Scientist: The target is acetoacetyl-CoA synthetase from Araneoidea: MNGWIFAVDQLPEVRDCLCVSQYNKDLDERAVLFVKIREGHSFSIQLLNKIRETIAKELTIEHIPDVILETKDIPYNMNGKKMEIIVKKIINKIPHTTEAVINLESLDYYYNVPELQLPF

The starting design is a 66-residue minibinder: DEERRRLRRELREELKRRRKEFYLVVGEKVKGKLSEEESKILAKALYEVANSITPTVMKIFDEAMQ

Modelled complex:
Amino acid sequence: MNGWIFAVDQLPEVRDCLCVSQYNKDLDERAVLFVKIREGHSFSIQLLNKIRETIAKELTIEHIPDVILETKDIPYNMNGKKMEIIVKKIINKIPHTTEAVINLESLDYYYNVPELQLPF
Amino acid sequence: DEERRRLRRELREELKRRRKEFYLVVGEKVKGKLSEEESKILAKALYEVANSITPTVMKIFDEAMQ
Repeated sequence: MNGWIFAVDQLPEVRDCLCVSQYNKDLDERAVLFVKIREGHSFSIQLLNKIRETIAKELTIEHIPDVILETKDIPYNMNGKKMEIIVKKIINKIPHTTEAVINLESLDYYYNVPELQLPF
Repeated sequence: DEERRRLRRELREELKRRRKEFYLVVGEKVKGKLSEEESKILAKALYEVANSITPTVMKIFDEAMQ
């Protein structure tokens, strides 16, 4: 189990999270963490800082994801497993199928994410 | 060549590390001092500024090392 994913999942503001890699045209990689926020909480610089501080303390500063974004939902299969590969394909504009995804509407949150369209 | 790829990787990793340090410093300085709307505006602005630096630096590095 990734130690920082476990630490982030334990935050009272976090319902669930998903981390995938994005690649640029030179195949340089950055880590993108998507966070689903529990009802009654908000995605703010305070929460962002809490996530970063938690990861830095539990592991190292290098483990902090390069990009941290809110998502309204995460795609799962029928067994409740997160569909990381499909999200990774979507943000990298690679062809994918949706057969295994039980909550199809969740995928809409990952197409054309404005923060991910900028060069890096 | 191997040295160029190593230096490129090291520079890119250093820029990532410095960006993460920057976020931690700003987060500490503003802790408990911003409204929710101010926090959202600041988070967006910091991301846009920090995100623009790396591609600019890497482009200059790649051109210089040709």

How does it sit?

Colleague: The structures and binding changes here all come from a prediction model, not from measurement. The binder's first helix lays basic side chains against target Asp26, Asp28, Glu62 and Asp66, and covers target Ile61 and Ile64. Its second helix runs from target Ser42 and Ile45 to Pro119 and Phe120.

Scientist: Take the binder replacements Lys20Val and Gly27Leu. Lys20 rests on target Ile61 and Ile64, hydrogen-bonds to the nearby backbone and pairs with Asp66. Gly27 grazes target Asn49.

Colleague: This mutant is predicted to impair binding severely, so the starting design remains our reference, the best so far. The model cannot place it reliably. Valine may be too short, or leucine too bulky.

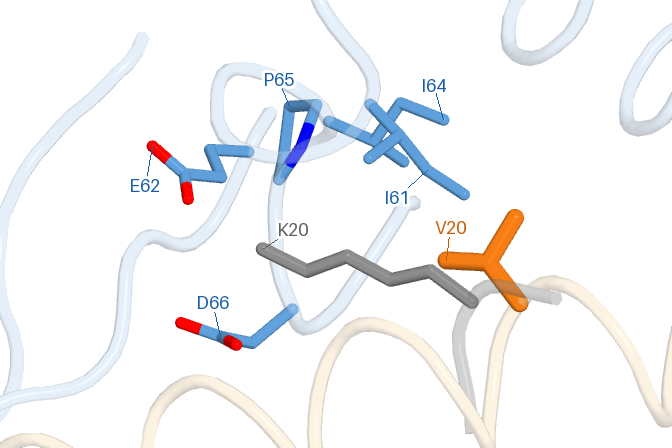
Lys20Val near target Ile61, Ile64 and Asp66, with the old side chain gray, the new one orange and target residues blue. The close-ups each come from a single predicted structure, whose polar contacts are dashed; only those that persist from model to model count as bonds in the text.

Scientist: What about Lys16Arg with Leu24Lys? Lys16 engages target Asp66 and the Glu29 backbone, while Leu24 lies against target Arg52, Glu53, Ile61 and Ile64.

Colleague: The mutant is far less likely to bind, by the model. No dependable arrangement emerges. A positive charge among isoleucines and beside an arginine is a plausible problem, though neither replacement is tested alone.

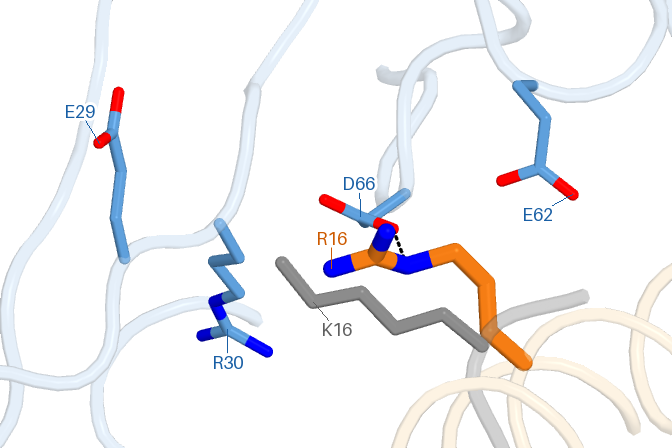
Lys16Arg with target Glu29, Arg30, Glu62 and Asp66.

Scientist: And Tyr47Phe with Glu48Ile, in the second helix? Tyr47 touches target Val67 and Glu115, hydrogen-bonding to Arg30 and the Glu115 backbone. Glu48 has no lasting partner.

Colleague: The pair is computed to be favorable and becomes the reference. Phe47 keeps the packing without the hydrogen bonds, and Ile48 stays off the target. The ring may matter more than its hydroxyl, but either replacement could supply the gain.

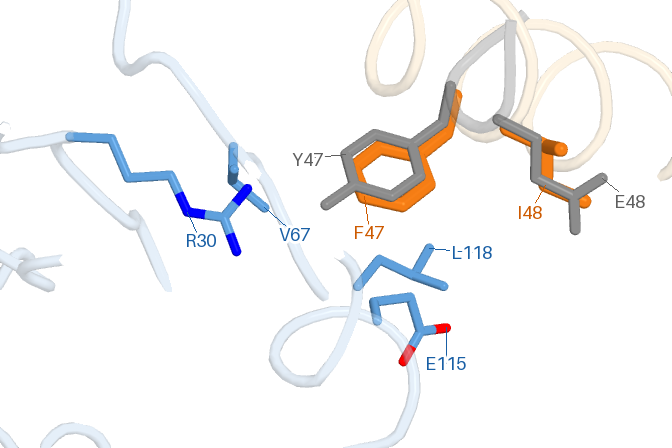
Tyr47Phe and Glu48Ile with target Arg30, Val67, Glu115 and Leu118.

Scientist: Consider Lys16Leu and Asn51Glu. Lys16 still holds target Asp66 and Glu29, and Asn51 hydrogen-bonds to target Arg30 and the Pro119 backbone.

Colleague: Together they are expected to reduce affinity sharply. Glu51 forms a salt bridge with target Arg30 but lacks the backbone bond, and Leu16 only brushes target Asp66. The new charge pair apparently cannot repay the polar contacts lost.

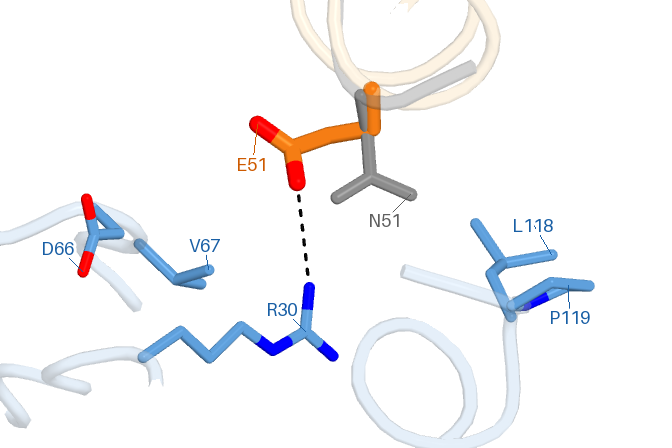
Asn51Glu beside target Arg30, Leu118 and Pro119.

Scientist: Binder Arg12 leans on target Asp28 and pairs with its charge. What does Arg12Phe do?

Colleague: It is predicted to impair binding. The ring reaches target Asp28 and Phe120, but the added packing probably falls short of replacing the salt bridge.

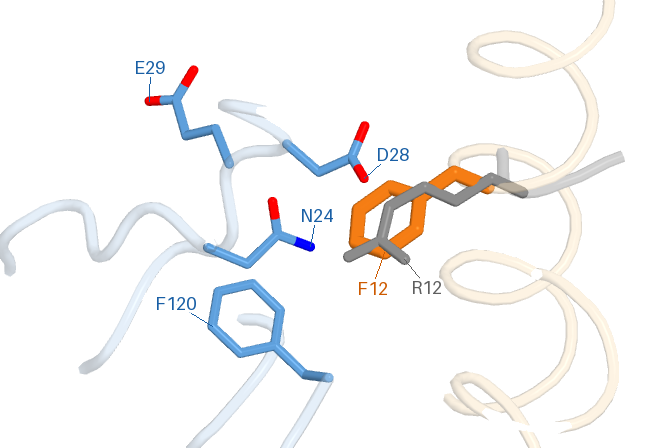
Arg12Phe with target Asn24, Asp28, Glu29 and Phe120.

Scientist: Suppose that partner of target Asp28 changes through Arg12Leu, along with Val30Ile. Val30 touches target Ile45.

Colleague: That combination is computed to be unfavorable. Both new side chains keep their neighbors, but the salt bridge is gone again. Two hydrophobic substitutes now suggest that position 12 needs its charge.

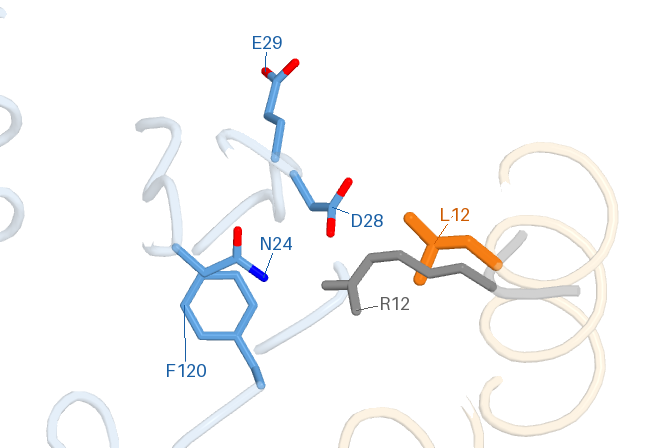
Arg12Leu near target Asn24, Asp28, Glu29 and Phe120.

Scientist: How does Lys20Gln fare? Lys20 covers target Ile61 and Ile64, bonds to the Glu62 and Ile64 backbones and pairs with Asp66.

Colleague: Predicted binding is about the same, and the reference stays. Gln20 covers both isoleucines and hydrogen-bonds to the backbone of target Ile64 and Pro65. Reach and a hydrogen-bond donor seem to count for more here than charge.

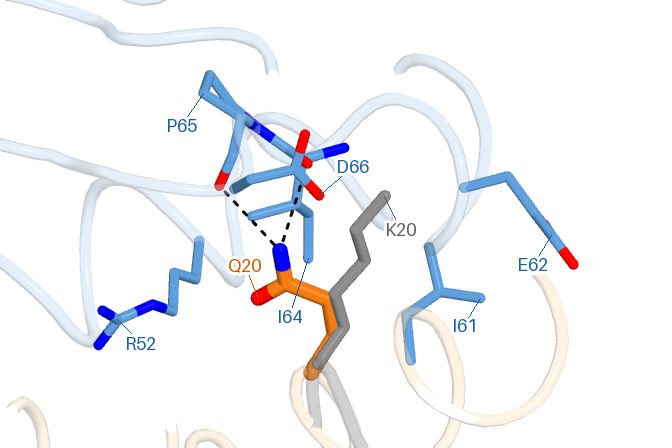
Lys20Gln with target Ile61, Ile64, Pro65 and Asp66.

Scientist: What about Gly27Ser, where the first helix just skims target Asn49?

Colleague: By the model, this mutant is much less likely to bind. Ser27 hydrogen-bonds to target Asn49, yet binder Leu24 loses target Ile61 and Ile64, and binder Val30 loses target Ile45. Even a small side chain may wedge the helix away.

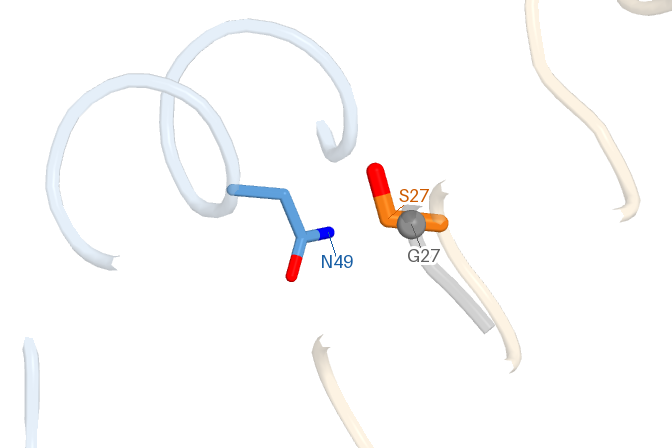
Gly27Ser beside target Asn49.

Scientist: Binder Ser39 hydrogen-bonds to target Gln46 and, backbone to backbone, to Ile45. What happens with Ser39Gly?

Colleague: It is expected to enhance affinity, and joins the reference. The backbone bond survives, and target Gln46 now bonds to the backbone of binder Leu34 and Ser35. Removing the side chain may let this stretch settle closer.

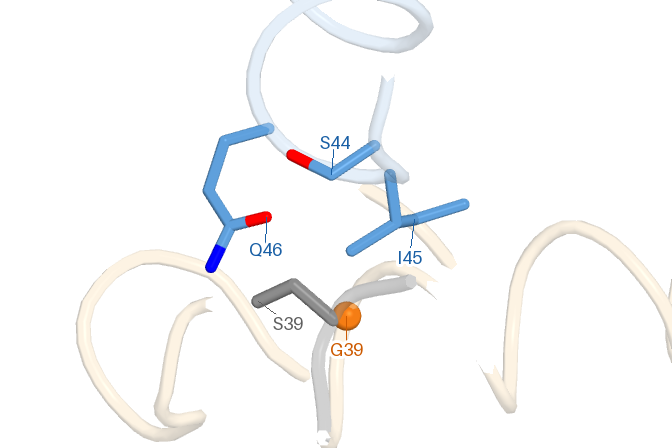
Ser39Gly with target Ser44, Ile45 and Gln46.

Scientist: And Lys20Gly, removing the side chain that spans target Ile61, Glu62, Ile64 and Asp66?

Colleague: That is computed to be strongly unfavorable. Gly20 hardly reaches the isoleucines, and its hydrogen bonds and salt bridge vanish. Set beside glutamine, this points to lost packing and backbone bonds, though glycine may also weaken the helix.

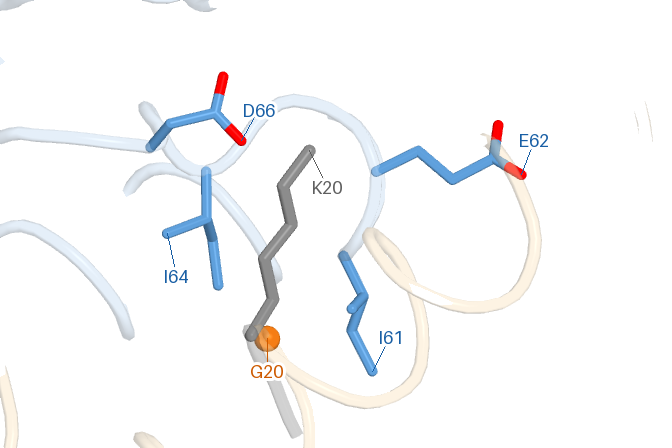
Lys20Gly with target Ile61, Glu62, Ile64 and Asp66.

Scientist: Take Lys40Arg with Pro55Arg. Lys40 touches target Ser44, and Pro55 sits on target Pro119 and Phe120.

Colleague: Expected affinity hardly moves, so neither is kept. Arg40 has no stable contact, while Arg55 retains both of proline's neighbors, perhaps through the nonpolar part of its side chain.

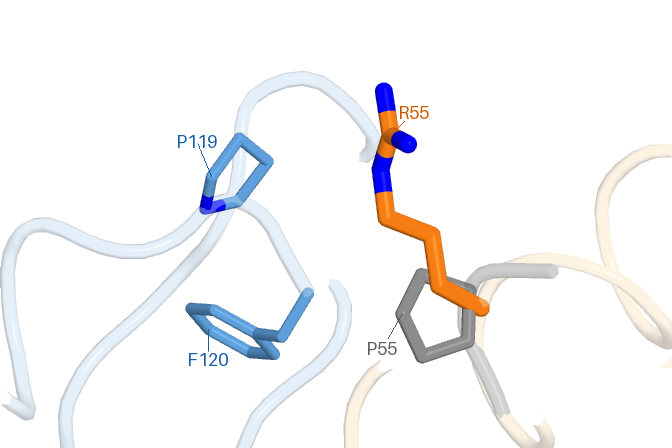
Pro55Arg against target Pro119 and Phe120.

Scientist: What of Gly39Ser with Pro55Ala? Gly39 bonds to the backbone of target Ile45, and Pro55 still meets target Pro119 and Phe120.

Colleague: The model finds it about as likely to bind, leaving the reference unchanged. Ser39 touches target Ser44 and bonds to Gln46, while Ala55 keeps only target Phe120. Glycine's advantage may depend on context, or the replacements may offset each other.

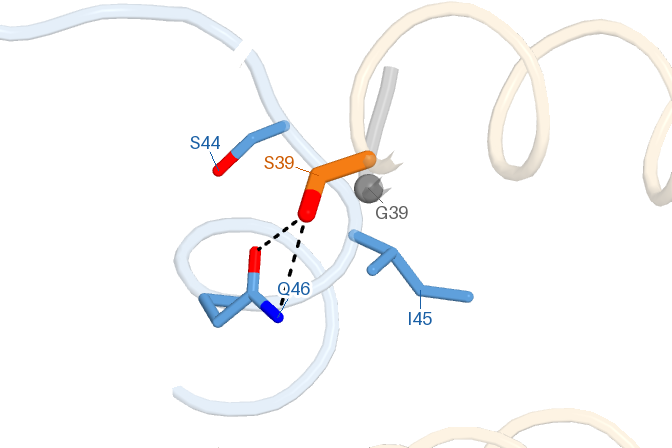
Gly39Ser near target Ser44, Ile45 and Gln46.

Scientist: Binder Gly39 and Ala43 both meet target Ile45. How about Gly39His with Ala43Met?

Colleague: They are predicted to impair binding greatly. His39 contacts target Ile45 and Gln46, and Met43 reaches target Ile45 and Leu48. However, binder Leu34 and Ser35 lose target Gln46, and binder Lys31 loses its salt bridge to target Glu53. The extra bulk probably displaces the loop.

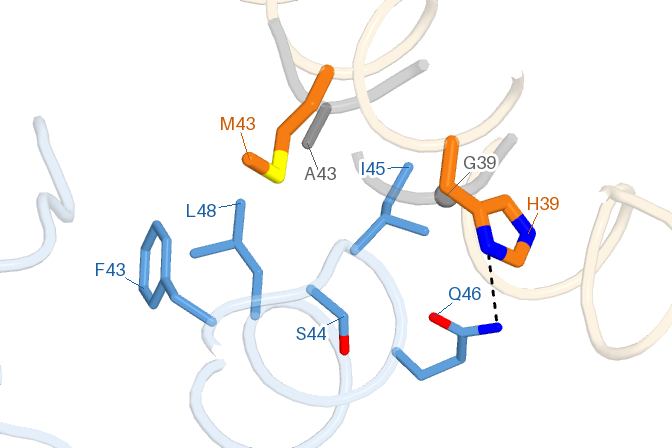
Ala43Met and Gly39His with target Ile45, Gln46 and Leu48.

Scientist: And Ala50Thr with Pro55Val? Ala50 has no regular contact, while Pro55 lies on target Pro119 and Phe120.

Colleague: This mutant is predicted to improve binding and becomes the reference. Val55 keeps the same neighbors, Thr50 stays off the target, and binder Phe47 gains target Leu118. Replacing proline may relax the helix, but the arginine and alanine mutants show no gain, so the cause remains uncertain.

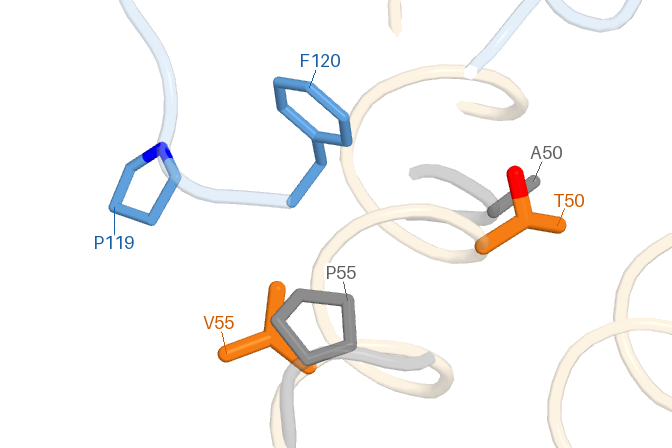
Pro55Val and Ala50Thr with target Pro119 and Phe120.

Scientist: Consider Glu36Arg and Asn51Phe. Glu36 hydrogen-bonds to target Ser42, and Asn51 links target Arg30 and Pro119.

Colleague: The pair is expected to reduce affinity by a wide margin. Arg36 merely touches target Ser42, Phe51 meets target Leu118, and binder Val55 loses both its neighbors. The missing hydrogen bonds may be what positions the second helix.

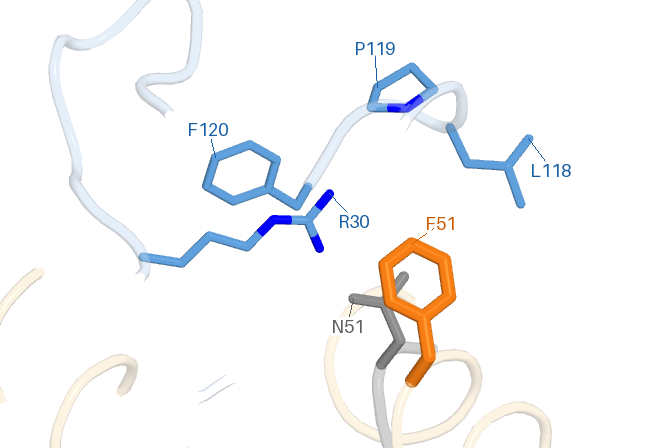
Asn51Phe among target Arg30, Leu118, Pro119 and Phe120.

Scientist: What about Gly39Ser with Val55Tyr? Gly39 now only grazes target Ser44 and Ile45, and Val55 rests on target Pro119 and Phe120.

Colleague: The change is computed to be roughly neutral, and the reference stands. Ser39 touches target Ile45 and bonds to Gln46, which loses binder Leu34. Tyr55 keeps both neighbors, suggesting room for varied side chains.

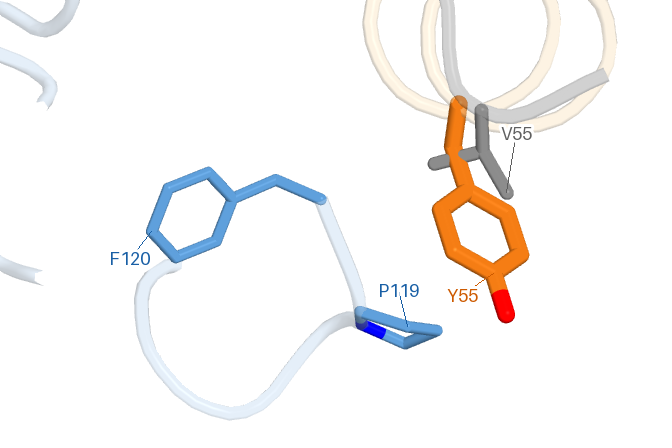
Val55Tyr against target Pro119 and Phe120.

Scientist: Which design comes out best overall?

Colleague: The one carrying Ser39Gly, Tyr47Phe, Glu48Ile, Ala50Thr and Pro55Val, which is far more likely to bind than the start, by the model: DEERRRLRRELREELKRRRKEFYLVVGEKVKGKLSEEEGKILAKALFIVTNSITVTVMKIFDEAMQ

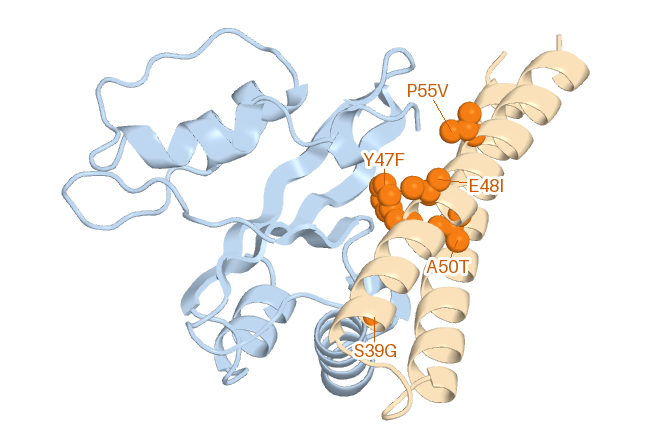
The final complex, with the target pale blue, the binder pale orange and side chains that differ from the start as orange spheres.

Scientist: So what does this target want from a binder?

Colleague: On the first helix, the predictions favor Arg12 facing target Asp28, a long hydrogen-bond donor such as lysine or glutamine at position 20, and glycine at 27. With less certainty, since the evidence comes from paired replacements, they favor Lys16 by target Asp66 and nonpolar Leu24 on target Ile61 and Ile64.

On the second helix, again mostly from pairs, they favor small residues at 39 and 43 beside target Ile45, phenylalanine at 47, and Asn51 linking target Arg30 and Pro119. Position 55 is permissive, with valine in the best design.

They argue against trading the polar anchors for hydrophobic side chains, and against adding bulk where the helices lie close to the target, since a new contact there can cost several others nearby.